The target was a YcfA-like protein from Prevotellaceae.

Target sequence: MAVNNFIVTFASSNEDKVFFKRTKIMKYSELYRKLKKAGCFLLRHGGRHDIWSNPANGKSAVVPRHGTGEVPQGTLKSIYQELGL

Starting nanobody, numbered sequentially along its chain: EVQLVESGGGLVEAGGSLRLSCVASGLTSPLNSMAWFRQVPGQEREFVSHINWVVDTTYYADSVKGRFTISRDNAKNAMYLQMNELKPDDTAVYYCAAVTRTPRDPYSPEGYSFWGQGTQVTVSS

Backbone model:
């Protein structure tokens, strides 16, 4: 019951519009720092991607390794969703 | 001692608006997340909205999506809930909740360590 509500809330919220209005560009280096601050950690290095884990909920996400690169808004949202942030 | 203080509740006619505030004080660790829950007597607390204090993501229960907006003021450790197009079914005591570590389930009351006393919202038809 509650699981479906969480998923639907995630998919269709007004936060998408708020994201667009903010227009701040986040670099991957900042994303990595925020993931650590949010309690996530780098679980494993891959080729061009790393696996990050959220130990509080057991979720993980594949995160590109691009230090100075800019994070597309859709990629940022997907990474946060996959980690349960 | 950590304290969460809600304000802004009251009586409003259906279709009206209210703005709830919650201010956190006495924190010894940085906030991770804050949320609004609501409760009708005889029922369990129901998730309303959540904001992650670290990454600024927000989430809403389906029943309030599009009508309610959660926001924050980091400098004041304050969270707000703008409630528009209120319906009689929104009548409840609204609780502010907070936690200083990543919750396993941010949509469950068990994910939160600190709670306010609640503020009554009553929507008349």
């Amino acid at each position: 019951m509650a699981v479906n509500n969480f998923i639907v809330t995630f998919a269709s919220s007004n936060e998408d519009k708020v994201f667009f209005k903010r227009t701040k560009i986040m670099k991957y280096s900042e994303l990595y720092r925020k993931l650590k601050k949010a309690g996530c950690f780098l679980l494993r290095h891959g080729g061009r991607h790393d696996i990050w884990s959220n130990p509080a909920n057991g979720k993980s996400a594949v995160v590109p390794r691009h230090g100075t690169g800019e994070v597309p808004q859709g990629t940022l949202k997907s990474i946060y969703q996959e980690l349960g942030l | 001692e950590v304290q969460l203080v809600e304000s802004g509740g009251g009586l409003v006619e259906a279709g009206g608006s209210l703005r709830l505030s919650c201010v956190a004080s006495g924190l010894t660790s940085p906030l991770n997340s804050m949320a609004w829950f609501r409760q009708v007597p005889g029922q369990e607390r129901e998730f309303v909205s959540h904001i992650n204090w670290v990454v600024d993501t927000t989430y809403y229960a389906d029943s309030v999506k599009g009508r309610f907006t959660i926001s924050r003021d980091n400098a004041k450790n304050a969270m707000y809930l703008q409630m528009n197009e209120l319906k009689p079914d929104d009548t409840a005591v609204y609780y502010c909740a907070a936690v200083t570590r990543t919750p396993r389930d941010p949509y469950s009351p068990e994910g939160y360590s600190f709670w306010g006393q609640g503020t009554q919202v009553t929507v008349s038809s």

All structures, and all judgments of whether a mutation helped, hurt or preserved binding, were computed rather than measured.

## Variant 1: V54L

The first mutation, V54L, replaced Val54 in the binder's CDR2, which rested against Lys37 and Ala38 in a target helix. Owing to V54L, the complex was predicted to weaken greatly. The variant could not be placed reliably on the target. Leucine is longer than valine and branches farther from the backbone, so its shape may have fitted poorly against the helix.

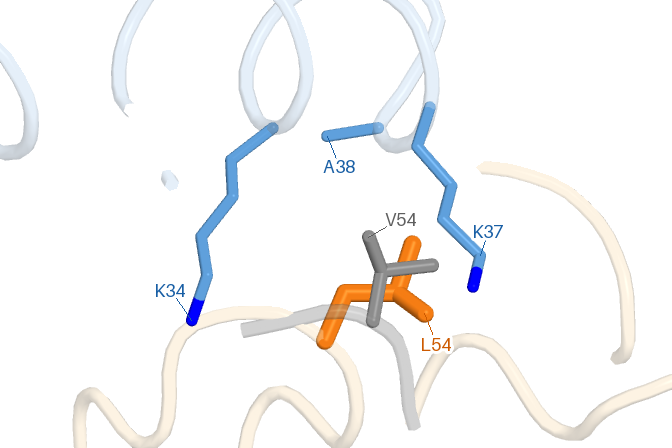
V54L is shown with the old side chain in gray, the new one in orange, and target residues Lys34, Lys37 and Ala38 in blue. Each close-up shows one of several predicted models, with close polar atoms joined by dashes; a bond that most other predictions lack is treated as absent in the text.

## Variant 2: V54I

V54I exchanged the same valine, beside target Lys37 and Ala38, for isoleucine. Compared with the parent, still the starting design, this binder showed essentially no change in predicted affinity. Ile54 retained both contacts, although the pose shifted. Isoleucine shares valine's branching at the beta carbon, which may explain why it was tolerated where leucine was not. Val54 stayed.

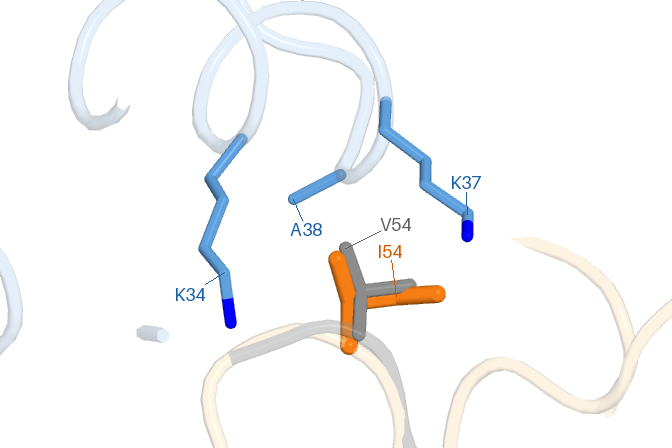
V54I is shown beside target Lys34, Lys37 and Ala38.

## Variant 3: R104M

In CDR3, R104M replaced an arginine that lay against Ala56 in a target loop. This mutation weakened predicted binding, and no dependable arrangement of the complex emerged. Methionine is also long and flexible but carries no charge, suggesting that the charged end of Arg104 contributed something its hydrocarbon stem could not.

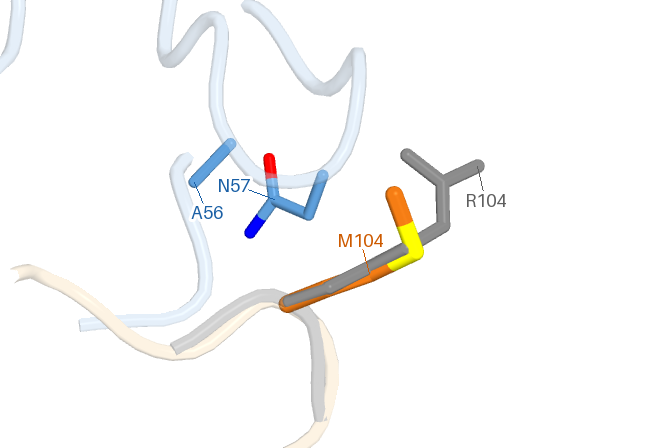
R104M is overlaid on the parent's pose, with target Ala56 and Asn57.

## Variant 4: T102Y

T102Y put tyrosine in place of CDR3's Thr102, which hydrogen-bonded to the backbone of target Ala38 and touched target Ala56. The predicted affinity with T102Y trailed that of the parent by a wide margin. The binder's position became too uncertain to assign contacts. Both residues carry a hydroxyl, but the aromatic ring was probably too bulky for the space between the target's helix and loop.

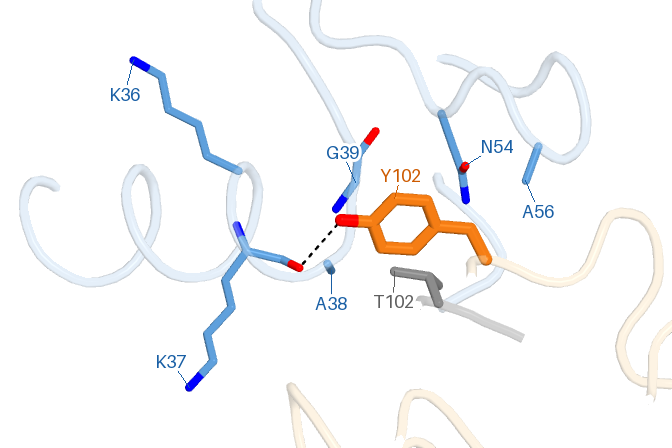
T102Y is shown among target residues including Ala38, Gly39, Asn54 and Ala56.

## Variant 5: D56N

D56N neutralized Asp56 in CDR2, a residue that only grazed target Arg22. For D56N, the computed binding verdict was unfavorable, and the variant had no well-defined pose. Because asparagine nearly matches aspartate in size, the lost negative charge was the likeliest cause. Attraction to a target rich in lysine and arginine can act without close packing.

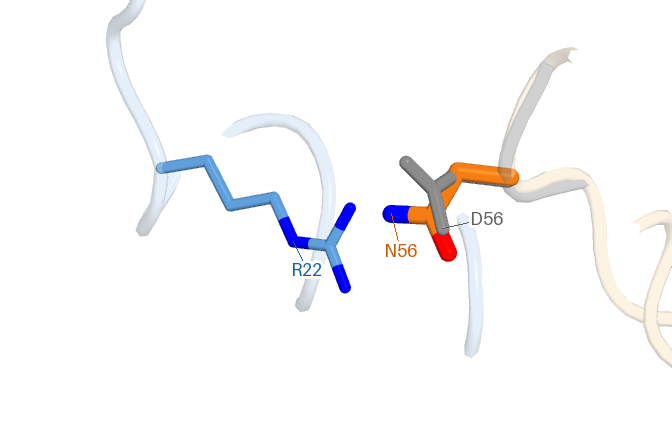
D56N is superimposed on the parent's pose, with target Arg22.

## Variant 6: V55Q

V55Q introduced glutamine at CDR2's Val55, which nestled against target Tyr80 and Leu85. As a result of V55Q, the modelled complex weakened. No trustworthy placement was found for this variant. An aromatic ring and a leucine offer a largely hydrophobic surface, which plausibly suited a compact nonpolar side chain better than a longer amide in need of hydrogen-bond partners.

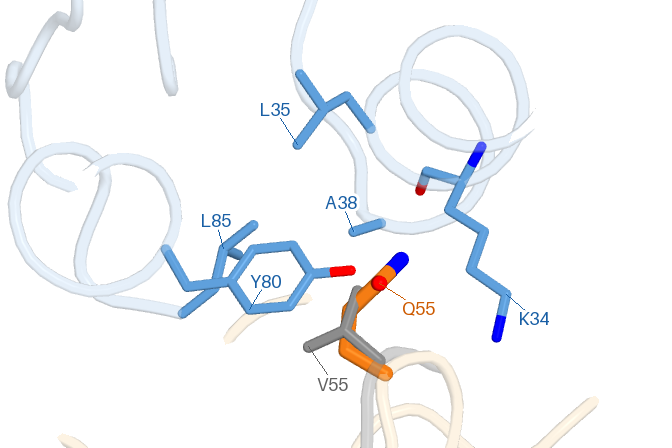
V55Q is laid onto the parent's pose, with target residues including Ala38, Tyr80 and Leu85.

## Variant 7: P106K

P106K replaced Pro106 in CDR3, which had no consistent contact with the target. Relative to the parent, the binder carrying P106K showed a gain in predicted affinity. The pose shifted, and Lys106 formed a hydrogen bond to the backbone of target Gly84. Lysine can donate hydrogen bonds where proline cannot, and removing the proline ring may also have let the loop adjust. This variant became the parent.

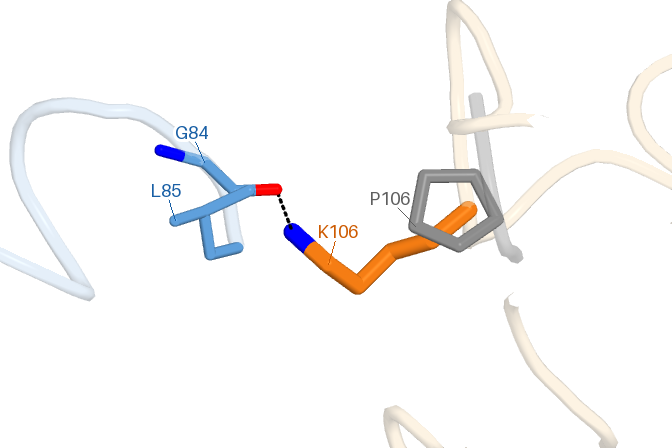
P106K is shown with target Gly84 and Leu85.

## Variant 8: N52A

N52A trimmed Asn52 in CDR2, which made only glancing contact with target Leu85. The mutation weakened computed binding, and Ala52 had no persistent target contact. So small a change in contacts did little to explain the loss. The asparagine's amide may instead have helped hold CDR2 in a suitable shape.

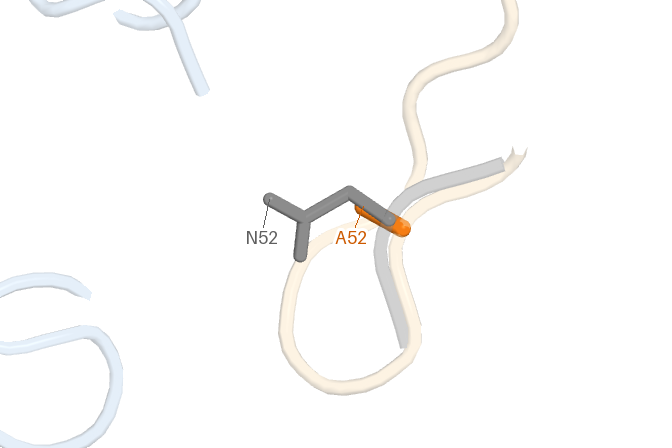
N52A is shown with the parent laid onto the variant's pose and no target residue near enough to draw.

## Variant 9: T102N

T102N revisited the binder's Thr102, with its hydrogen bond to the target's Ala38 backbone and its contact with Ala56. The predicted affinity conferred by T102N exceeded that of the parent. Asn102 kept the bond to Ala38 and traded the Ala56 contact for packing and a hydrogen bond with target Asn54. A small amide that both donates and accepts hydrogen bonds could apparently bridge a site too tight for tyrosine. T102N was carried forward alongside P106K.

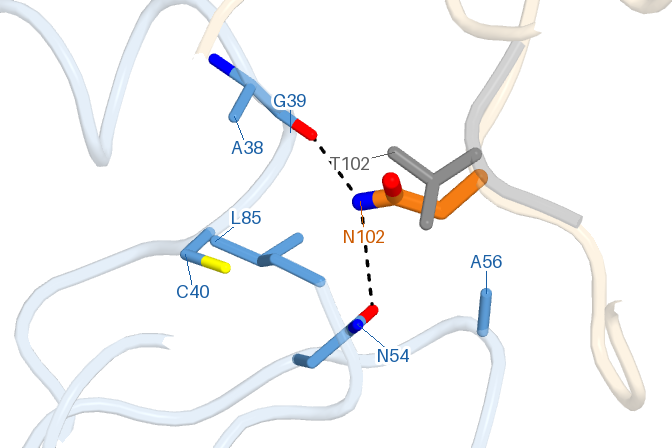
T102N is shown among target residues including Ala38, Asn54 and Ala56.

## Variant 10: N32Y

In CDR1, N32Y replaced an asparagine that hydrogen-bonded to the backbone of target Ala38. The predicted verdict on N32Y was neutral. Tyr32 preserved that bond and also leaned against Ala38. Elsewhere, the backbone of binder Val54 gained a hydrogen bond to target Lys34, while binder Asn102 and Arg104 settled against target Ala56. These additions brought no clear benefit, a reminder that more contacts need not mean a better design. The parent kept Asn32.

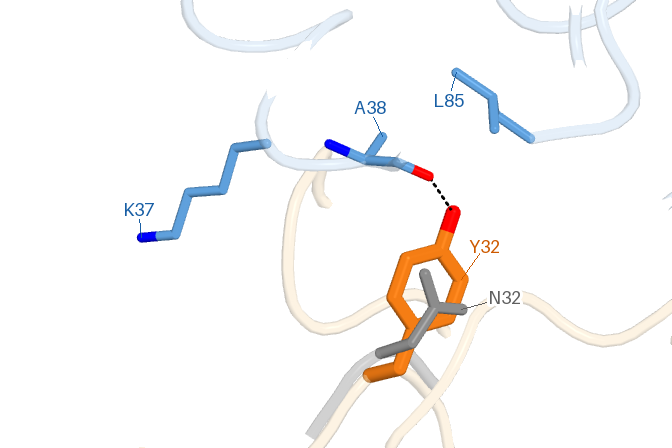
N32Y is shown with target Lys37, Ala38 and Leu85.

## Variant 11: V54I

V54I was tried again, now in the T102N/P106K parent, where Val54 still lay against target Lys37 and Ala38. With V54I, the complex was predicted to remain about as stable as before. Once more the pose moved while Ile54 held both contacts. The repeat supported the idea that beta branching mattered here and an extra carbon added little. Valine was retained.

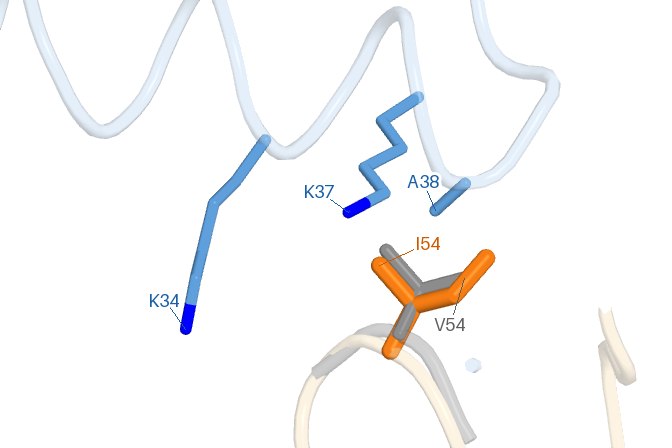
V54I is shown next to target Lys34, Lys37 and Ala38.

## Variant 12: N52D

N52D placed a negative charge at binder Asn52, which just brushed target Leu85. In comparison to the parent, this binder showed a large loss of predicted affinity, and its pose could not be established. Leu85 ends the target sequence shown, so the aspartate may have been repelled by a terminal carboxylate. Together with N52A, the result suggested that the neutral amide itself was useful.

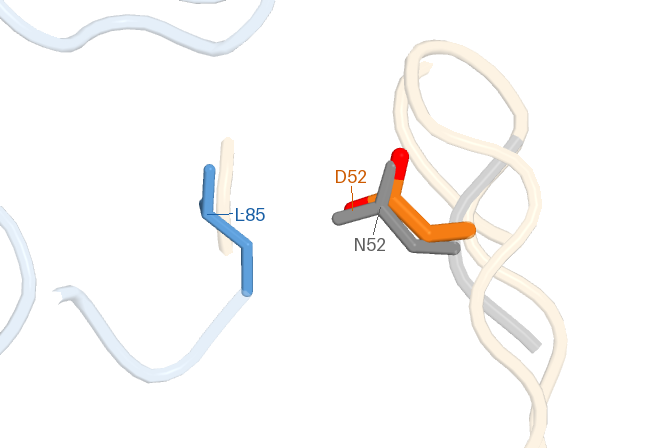
N52D is shown with target Leu85.

## Variant 13: R104G

R104G removed the side chain of binder Arg104, which by now only skimmed target Ala56 and Asn57. The mutation weakened modelled binding. Gly104 made the same marginal contacts, so these did not account for the difference. As with methionine, the positive charge was gone, and glycine may also have made CDR3 too flexible.

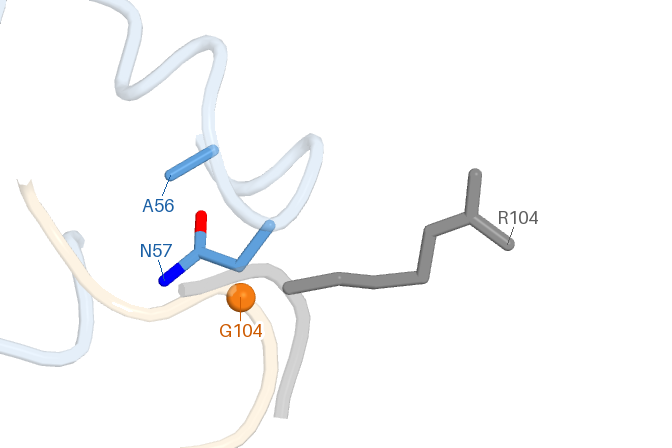
R104G is shown with target Ala56 and Asn57.

## Variant 14: T58A

T58A shortened Thr58 in CDR2, which had no lasting contact with the target. The expected affinity with T58A surpassed that of the parent. In a shifted pose, the backbone of Ala58 hydrogen-bonded to the backbone of target Phe19, and binder Thr57 gained packing against target Val18. Since the new bond used only main-chain atoms, alanine probably helped indirectly, perhaps by leaving room for this target loop to approach. The parent now carried T58A/T102N/P106K.

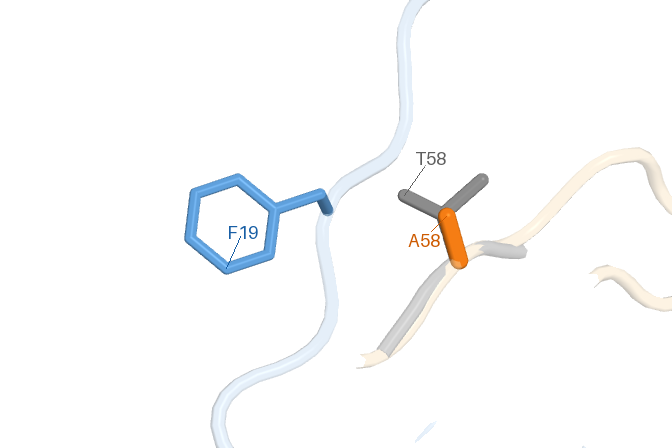
T58A is shown with target Phe19, with the previous parent laid onto the new pose.

## Variant 15: D56I

D56I put a hydrophobic residue at binder Asp56, which in this parent lightly touched target Phe19 and Phe20. For D56I, the predicted verdict was unfavorable. The pose changed, and Ile56 met target Ala11 through packing and a hydrogen bond between backbones. Binder Phe47 and Ile51 gained contacts with target Phe6 and Ala11, respectively, while binder Thr57 left target Val18 for Val8. Engaging this N-terminal stretch apparently did not repay the loss of the earlier arrangement or of the charge, which D56N had also removed.

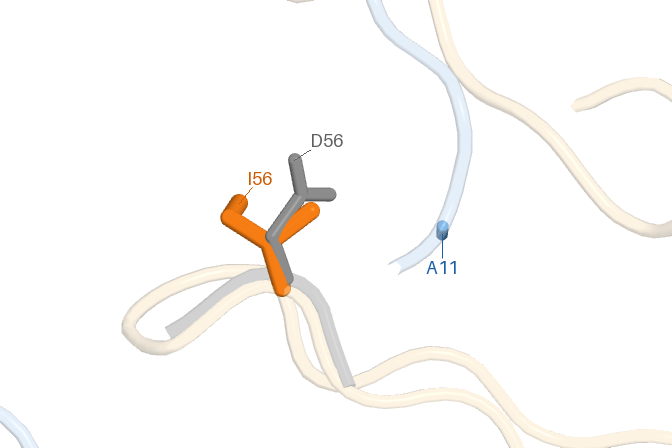
D56I is shown with target Ala11, with the parent superimposed on the variant's pose.

## Variant 16: R104K

R104K substituted lysine for binder Arg104, still in faint contact with target Ala56 and Asn57. With R104K, the computed strength of the complex stayed about the same. Lys104 touched those residues just as lightly. Lysine was tolerated where methionine and glycine were not, pointing to positive charge as the useful feature, although no salt bridge was identified. Arg104 remained in the parent.

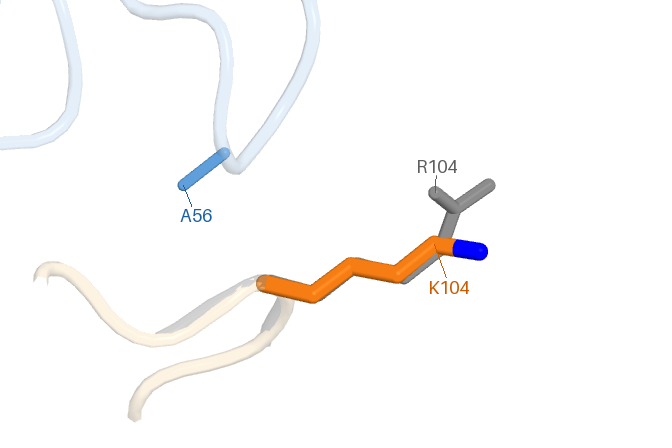
R104K is shown beside target Ala56.

## Variant 17: D105S

D105S replaced Asp105 in CDR3, which made no sustained contact with the target. Against the parent, the binder carrying D105S showed no appreciable change in predicted affinity. Ser105 did not engage the target steadily either, so this negative charge seemed dispensable, unlike that of binder Asp56. The mutation was not adopted.

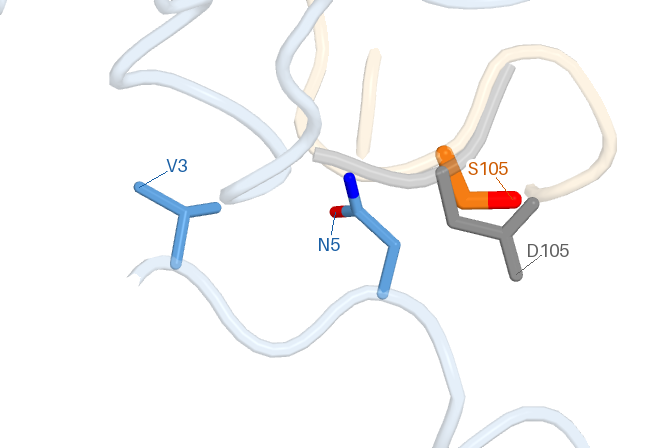
D105S is shown with target Val3 and Asn5.

## The resulting design

The best design overall carried T58A/T102N/P106K. It was predicted to bind far better than the starting nanobody, and its interface was modelled with confidence.

Final sequence: EVQLVESGGGLVEAGGSLRLSCVASGLTSPLNSMAWFRQVPGQEREFVSHINWVVDTAYYADSVKGRFTISRDNAKNAMYLQMNELKPDDTAVYYCAAVTRNPRDKYSPEGYSFWGQGTQVTVSS

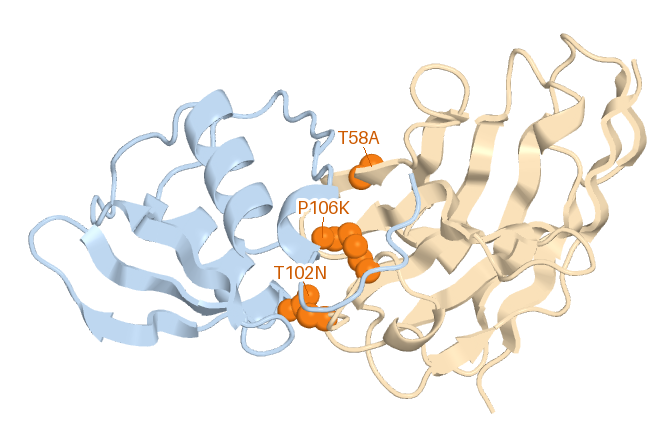
The whole final complex is shown with the target in pale blue, the binder in pale orange and the side chains that differ from the start as orange spheres.

## What this target wanted from a binder

The predictions favored an interface built around CDR2, with compact hydrophobic side chains at binder positions 54 and 55. Val54 sat against target Lys37 and Ala38 and bonded through its backbone to Lys34, while Val55 covered target Tyr80 and Leu85. Binder Thr57 and Tyr59 each hydrogen-bonded to the backbone of target Leu85 and packed against the target loop spanning Asp16 to Phe20. Alanine was preferred to threonine at binder position 58, where the backbone paired with target Phe19, a residue also contacted by framework Tyr60.

In CDR3, the predictions favored hydrogen bonding. A small amide at position 102 linked target Ala38 and Asn54, lysine at 106 reached the backbone of target Gly84, and Tyr107 bonded to target Asp16. Binder positions 57, 59, 60 and 107 were never varied, so their best side chains remained unknown.

The changes to avoid, as modelled, were leucine at binder position 54, a longer polar residue at 55 and a bulky ring at 102. Residues with little direct contact were not necessarily free to change: the predictions also favored keeping a neutral amide at 52, where aspartate was especially costly, a negative charge at 56 and a positive charge at 104.